User: What surface does this 73-residue minibinder cover on its target, a putative lipoprotein from Bacillales?

Target: MEVEEHYINVQKRIGDEAYYEDINVITDREQVQKVKQIINKIEWKIGVKLKMDRPADYRFTFQYTNPEVKEHERLYEIWLNPYKDRLQLIIDSESKYAIADKINSAELFEILTGEKLSDQ

Starting binder: QAIINVNYSEKILKKFMLEVLQNYWDLMLEKVDEEYEEAKKEKEENGEEEKDEIEIELAPYKEVEKLRKKLLQ

Backbone model:
Amino acid sequence: MEVEEHYINVQKRIGDEAYYEDINVITDREQVQKVKQIINKIEWKIGVKLKMDRPADYRFTFQYTNPEVKEHERLYEIWLNPYKDRLQLIIDSESKYAIADKINSAELFEILTGEKLSDQ
Amino acid sequence: QAIINVNYSEKILKKFMLEVLQNYWDLMLEKVDEEYEEAKKEKEENGEEEKDEIEIELAPYKEVEKLRKKLLQ
């Protein structure tokens, strides 16, 4: 039986407007699983819309490798804190907001972008 | 040596301002948590509050980031 696999498509904001470029596609099974683990581990506030004064710095989605699988695309939006040590995440379509701790933030950012959060 | 002394004093002031700015940002995040919990409690007490969504504004994200960049120059 074939296991339905995800990959992750990552985008980065260009300039000051909500325009994004694709910067990474994560197909490594262990990295995809680790992102899922981090997302499940952080504490989401629900029923909340947090209004940010700028578009998200990065966005990512889980997409099925098998195109025949119906996909409910959930868009994860990410802001780097001004101190580049934590990530704020929003799932706008589900009215969810979270702020990841420093360890999860650094790990998540490096998997998604290949760069260290502290270098930003 | 006056140029060196001015740069040294400016560096100390920038470091202090960065700490103040970080404290301000941390307080804004703490306020978000407080507003969320307060609004959630109010919805529970009122029962059928029509609004399903709590709306909280996190500003001044852009201004904090802009000022931090200037202070790090």

Advisor: It covers an exposed strand edge and nearby loops. The binder's strand pairs with the target's backbone at Gly47, Lys49 and Lys51. Its first helix lies against target Lys45, Val48, Leu50 and Tyr83, and its second against Asp53, Arg54 and Pro82. All structures and binding effects here are computed, and none of these binders has been made or tested.

User: What does binder Gln22 to Arg do, in the first helix?

Advisor: Predicted affinity is essentially unchanged. Arg, like Gln, rests against target Tyr83 and hydrogen-bonds to it through the backbone, which needs no particular side chain. The starting design remains the baseline for comparison.

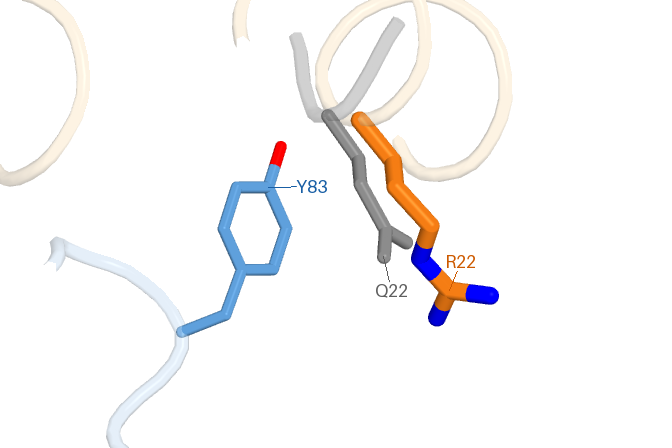
Gln22 to Arg beside target Tyr83, with the old side chain gray, the new one orange and target residues blue. Here and below, any dashes link polar atoms that lie close in one sampled model; the text counts only contacts that most of the models share.

User: And Arg68 to Lys, in the second helix?

Advisor: This mutant is predicted to bind worse. Lys keeps Arg's hydrogen bond to the backbone of target Pro82 and its contact with Tyr83, and adds packing on Pro82. Binder Glu55 loses its salt bridge to target Lys51, but the local contacts don't explain the decline. Arg stays.

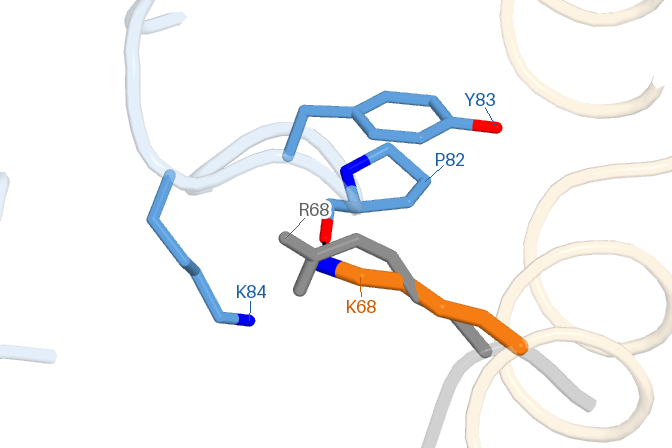
Arg68 to Lys with target Pro82, Tyr83 and Lys84.

User: What about Glu53 to Arg, in the loop before the binder's strand?

Advisor: Predicted affinity decreases. Glu lies against target Lys49 and hydrogen-bonds to Ser95, whereas the mutant has no reliable modelled pose. A positive charge beside Lys49 may be unwelcome, and Glu is kept.

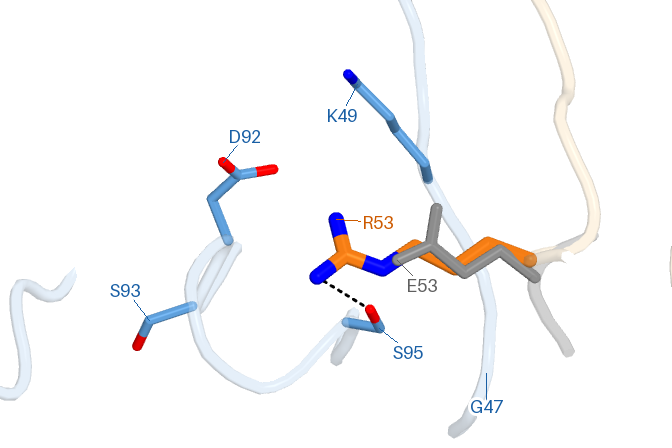
Glu53 to Arg with target Gly47, Lys49, Asp92, Ser93 and Ser95.

User: Ile56 to Trp, within the strand?

Advisor: Predicted affinity decreases sharply, so Ile stays. It nestles against target Val48 and Leu50 while its backbone pairs with Lys49 and Lys51. The mutant's placement is uncertain, but Trp is probably too bulky to fit between paired strands and their packed side chains.

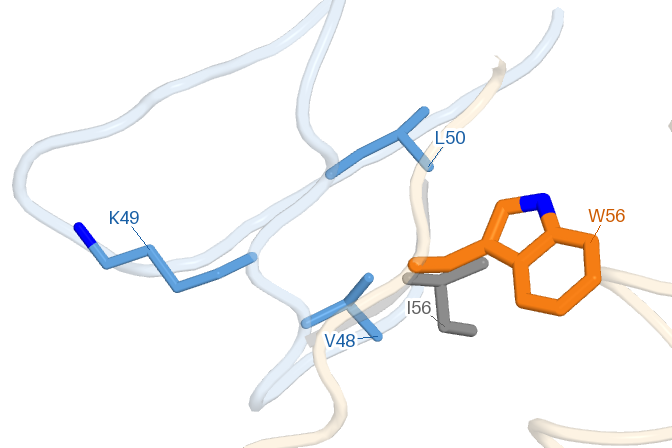
Ile56 to Trp with target Val48, Lys49 and Leu50.

User: Next door, Glu57 to Gly?

Advisor: The mutant is predicted to bind worse and is dropped. Glu leans on target Lys51; with Gly, the complex cannot be modelled confidently. Removing the side chain presumably costs that contact and loosens the strand.

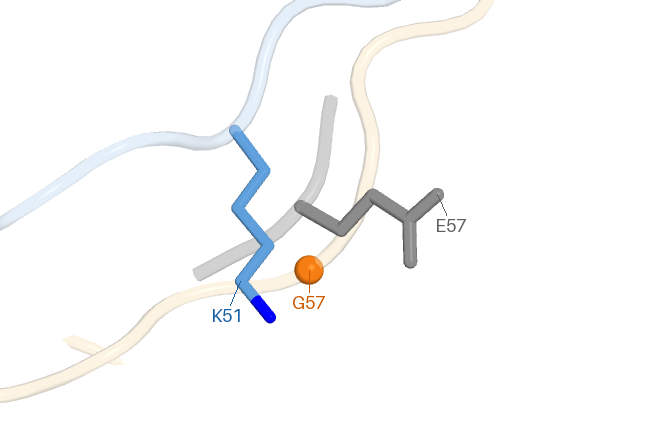
Glu57 to Gly beside target Lys51.

User: How does Tyr36 to Gln fare, in the first helix?

Advisor: It is predicted to bind far worse. Tyr covers target Lys45 and Val48 and hydrogen-bonds to the backbone of Ile46. No dependable pose emerges for Gln, which likely lacks the reach and flat surface to do both jobs. Tyr is retained.

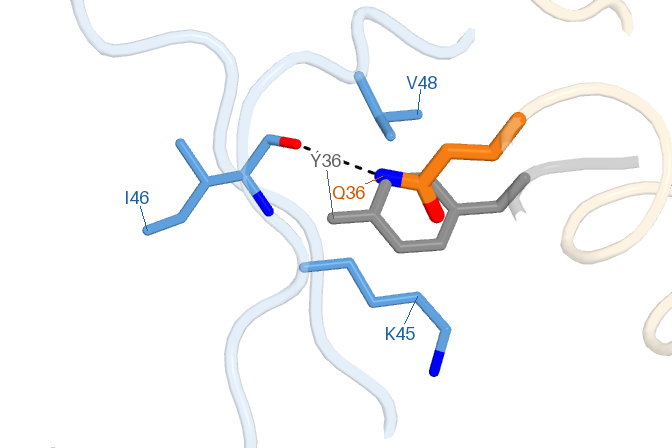
Tyr36 to Gln with target Lys45, Ile46 and Val48.

User: Suppose Leu21 to Ile, in the first helix, comes with Glu55 to Gln, in the strand.

Advisor: Predicted affinity decreases, and neither is kept. Both Leu and Ile only graze target Tyr83, though binder Trp25 loses its contact there. Gln55 gives up the salt bridge to target Lys51 and rests on Lys49. Either substitution could be responsible.

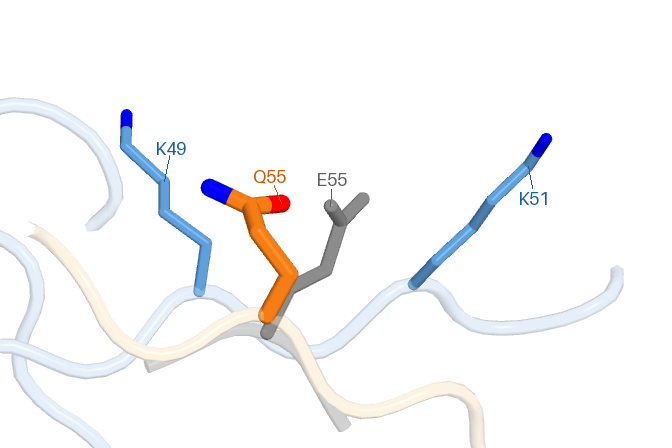
Glu55 to Gln with target Lys49 and Lys51.

User: And Leu58 to Gln, just past the strand?

Advisor: Predicted affinity increases, making this the new baseline. Gln preserves the backbone bond to target Lys51 and the contact with Met52, and trades packing on Leu50 for a hydrogen bond to Asp53. A polar residue may suit this loop better, even though binder Val32 and Ile56 also lose touch with target Leu50 and the Glu55 salt bridge disappears.

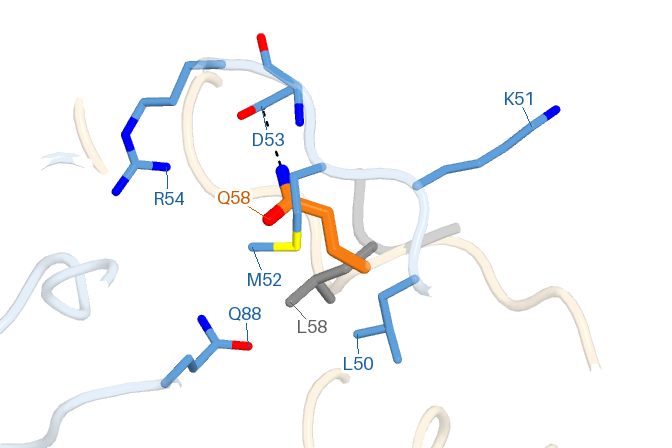
Leu58 to Gln with target Leu50, Lys51, Met52, Asp53, Arg54 and Gln88.

User: What happens with Glu55 to Val plus Ile56 to Leu?

Advisor: The pair is predicted to bind better, and both join the baseline. Glu55 was only brushing target Lys49, whereas Val packs against Lys51. Leu56 keeps the backbone pairing and the contact with target Val48, and reaches Leu50 again, as does binder Gln58. Snugger hydrophobic packing is a plausible cause, though the substitutions can't be credited separately.

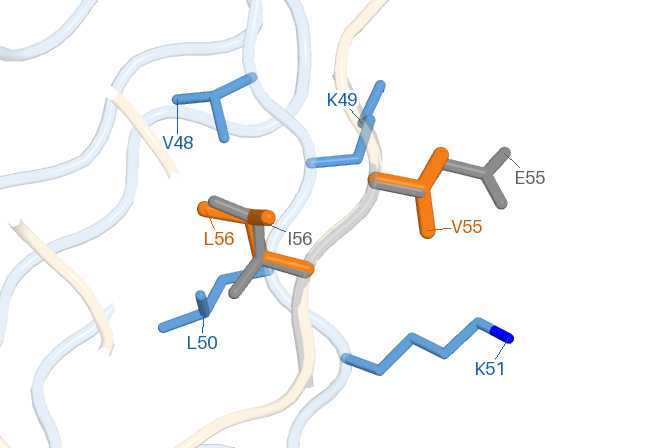
Ile56 to Leu and Glu55 to Val with target Val48, Lys49, Leu50 and Lys51.

User: Then Gln58 to Glu?

Advisor: Predicted affinity holds about level, so Gln stays. Glu forms a salt bridge with target Arg54, but loses the hydrogen bond to Asp53's side chain and puts a like charge beside it. The effects may cancel.

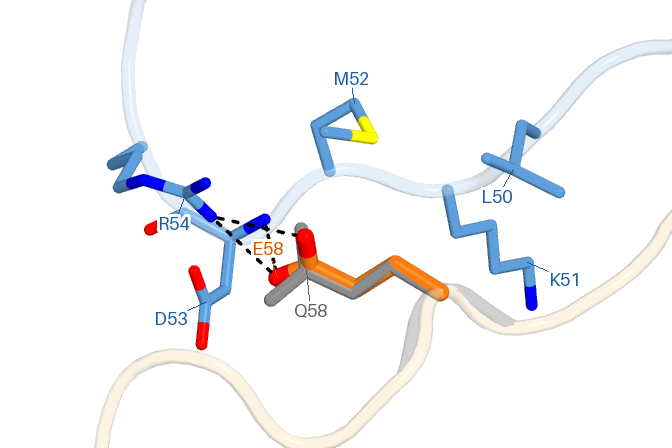
Gln58 to Glu with target Leu50, Lys51, Met52, Asp53 and Arg54.

User: What about Leu21 to Ala?

Advisor: This mutant is predicted to bind much worse and is set aside. Ala loses only a glancing contact with target Tyr83, too little to explain the drop. Farther off, binder Glu57 loses a salt bridge to target Lys51, and Gln58 a hydrogen bond to target Asp53. Leu21 may support the binder's own fold.

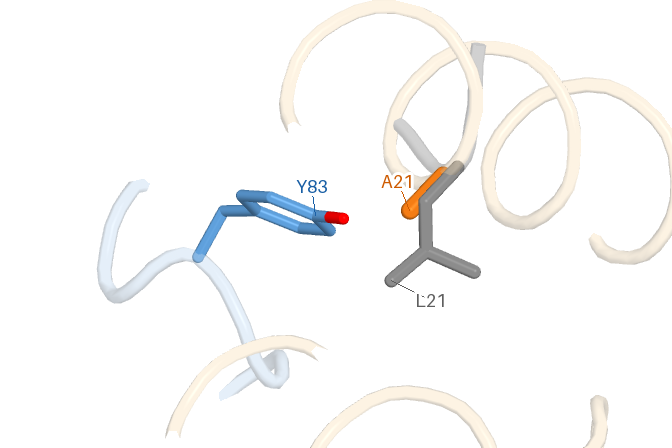
Leu21 to Ala near target Tyr83.

User: And Gln22 to Trp together with Gln58 to Leu?

Advisor: Predicted affinity decreases steeply, leaving the baseline as it is. Trp22 meets target Tyr83 much as Gln did. Leu58 forfeits the hydrogen bonds to target Asp53, and binder Leu56 slips off target Leu50. That fits Leu's earlier disadvantage at position 58, but Trp may contribute too.

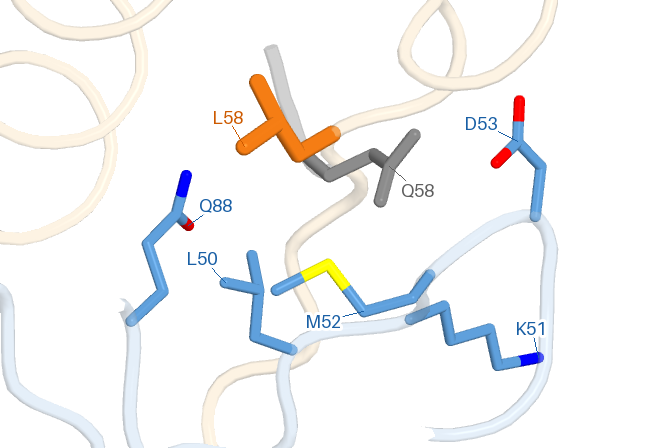
Gln58 to Leu with target Leu50, Lys51, Met52, Asp53 and Gln88.

User: What if the substitution is Gln58 to Gly?

Advisor: It is predicted to bind better and becomes the baseline. Gly keeps only the backbone bond to target Lys51, shedding the contacts with Leu50, Met52 and Asp53, so Gln's hydrogen bonds are dispensable. Binder Val32 now packs on target Leu50 and Tyr97, and binder Asp33 hydrogen-bonds to Tyr97, although binder Glu65 loses a salt bridge to target Lys84. Perhaps a small, flexible residue lets the first helix settle closer.

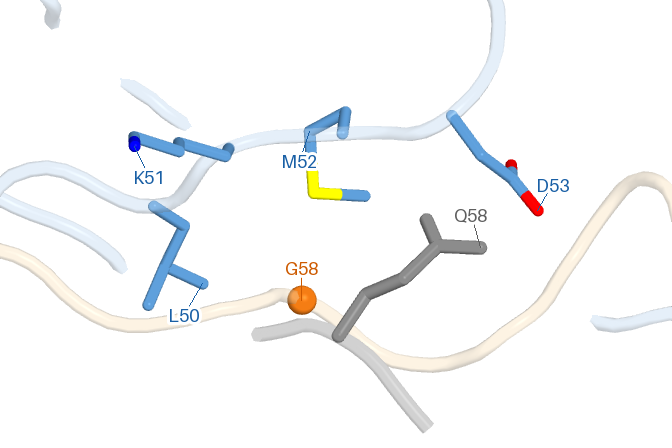
Gln58 to Gly with target Leu50, Lys51, Met52 and Asp53.

User: Asp52 to Lys, in the loop before the strand?

Advisor: Predicted affinity hardly moves. Neither residue makes lasting contact with the target, which probably explains why reversing the charge is tolerated. Asp remains.

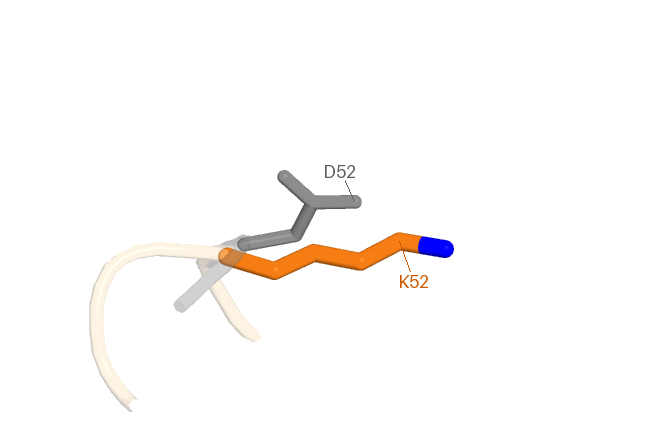
Asp52 to Lys, with no target residue near enough to draw.

User: How about Leu21 to Val?

Advisor: The mutant is predicted to bind about as well, and Leu is kept. Val skims target Tyr83 just as Leu does. Given the result with Ala, this position may need some hydrophobic bulk, which Val still supplies.

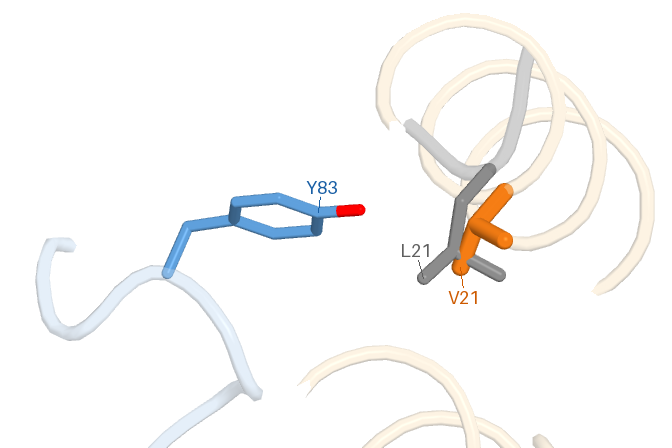
Leu21 to Val near target Tyr83.

User: And Val64 to Leu, in the second helix?

Advisor: Predicted affinity decreases, so Val stays. Val sits against target Pro82, while Leu scarcely reaches it, and binder Tyr61 and Glu65 lose their packing there too. The longer side chain may nudge the helix off the proline, a loss that new contacts with target Asp53, Arg54 and Lys84 apparently don't repay.

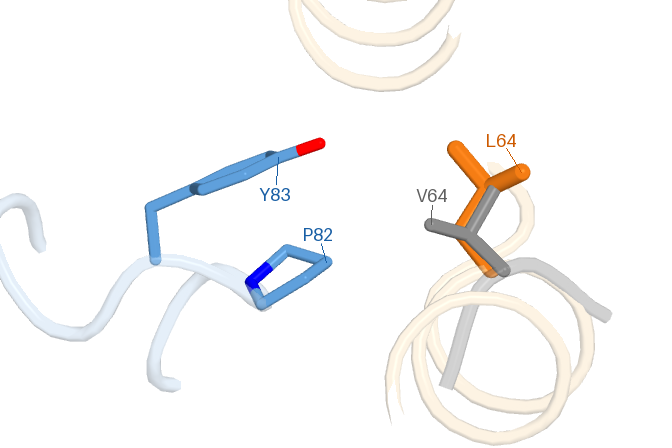
Val64 to Leu with target Pro82 and Tyr83.

User: What do Ile54 to Val and Glu57 to Pro do to the strand?

Advisor: Together they are predicted to bind far worse, and neither is adopted. Residue 54 still touches target Val48, but pairs with Lys49 and Lys51 instead of Gly47 and Lys49, suggesting that the strand slips out of register. Pro57 leaves target Lys51 and only grazes Asp53, and binder Val32 and Asp33 lose target Tyr97. Proline has no backbone NH and often disrupts strands, but its effect isn't isolated here.

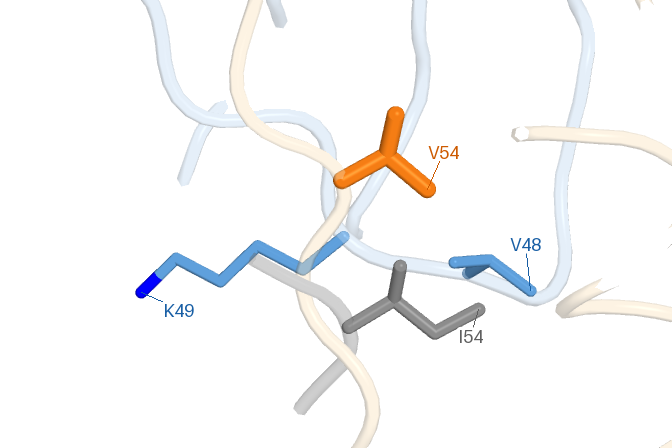
Ile54 to Val with target Val48 and Lys49, the old binder laid onto the new pose.

User: And Tyr36 to Gln on the current baseline?

Advisor: Again, predicted affinity decreases sharply. Tyr now packs against target Tyr97 as well as Lys45 and Val48, and still bonds to the Ile46 backbone. Gln makes only faint contact with Ile46 and Val48, supporting the inference that the ring and its reach matter. Tyr stays.

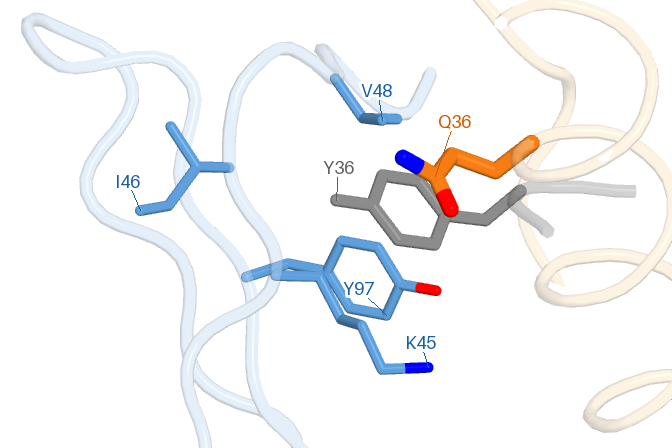
Tyr36 to Gln with target Lys45, Ile46, Val48 and Tyr97.

User: Which design is best overall?

Advisor: The one carrying Glu55 to Val, Ile56 to Leu and Leu58 to Gly. It is predicted to bind far better than the start, with a confidently modelled interface.

Final binder: QAIINVNYSEKILKKFMLEVLQNYWDLMLEKVDEEYEEAKKEKEENGEEEKDEIVLEGAPYKEVEKLRKKLLQ

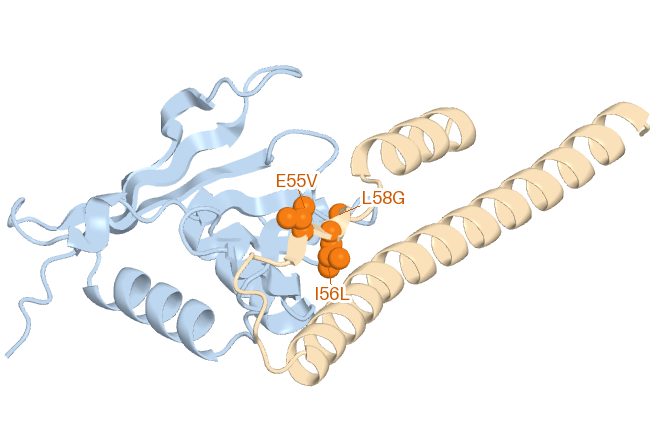
The final complex, with the target pale blue, the binder pale orange and side chains that differ from the start as orange spheres.

User: So what does this target want from a binder?

Advisor: The predictions favor a strand paired in register with target Gly47, Lys49 and Lys51. On the binder, that goes with medium hydrophobic side chains, Ile54 and Leu56, over target Val48 and Leu50, with Val55 and Glu57 against target Lys51, and with Gly at position 58. Binder Glu53 suits target Lys49 and Ser95.

In the helices, they favor aromatic Tyr36 across target Lys45, Val48 and Tyr97, compact Val64 on target Pro82, Arg at position 68, and Leu or Val at 21. Binder Trp25 and Tyr61 also pack around target Pro82, though neither is varied here.

They disfavor Trp at binder position 56, Gly at 57, Arg at 53, Gln at 36, Ala at 21, Lys at 68, Leu at 58 or 64, and Val54 combined with Pro57.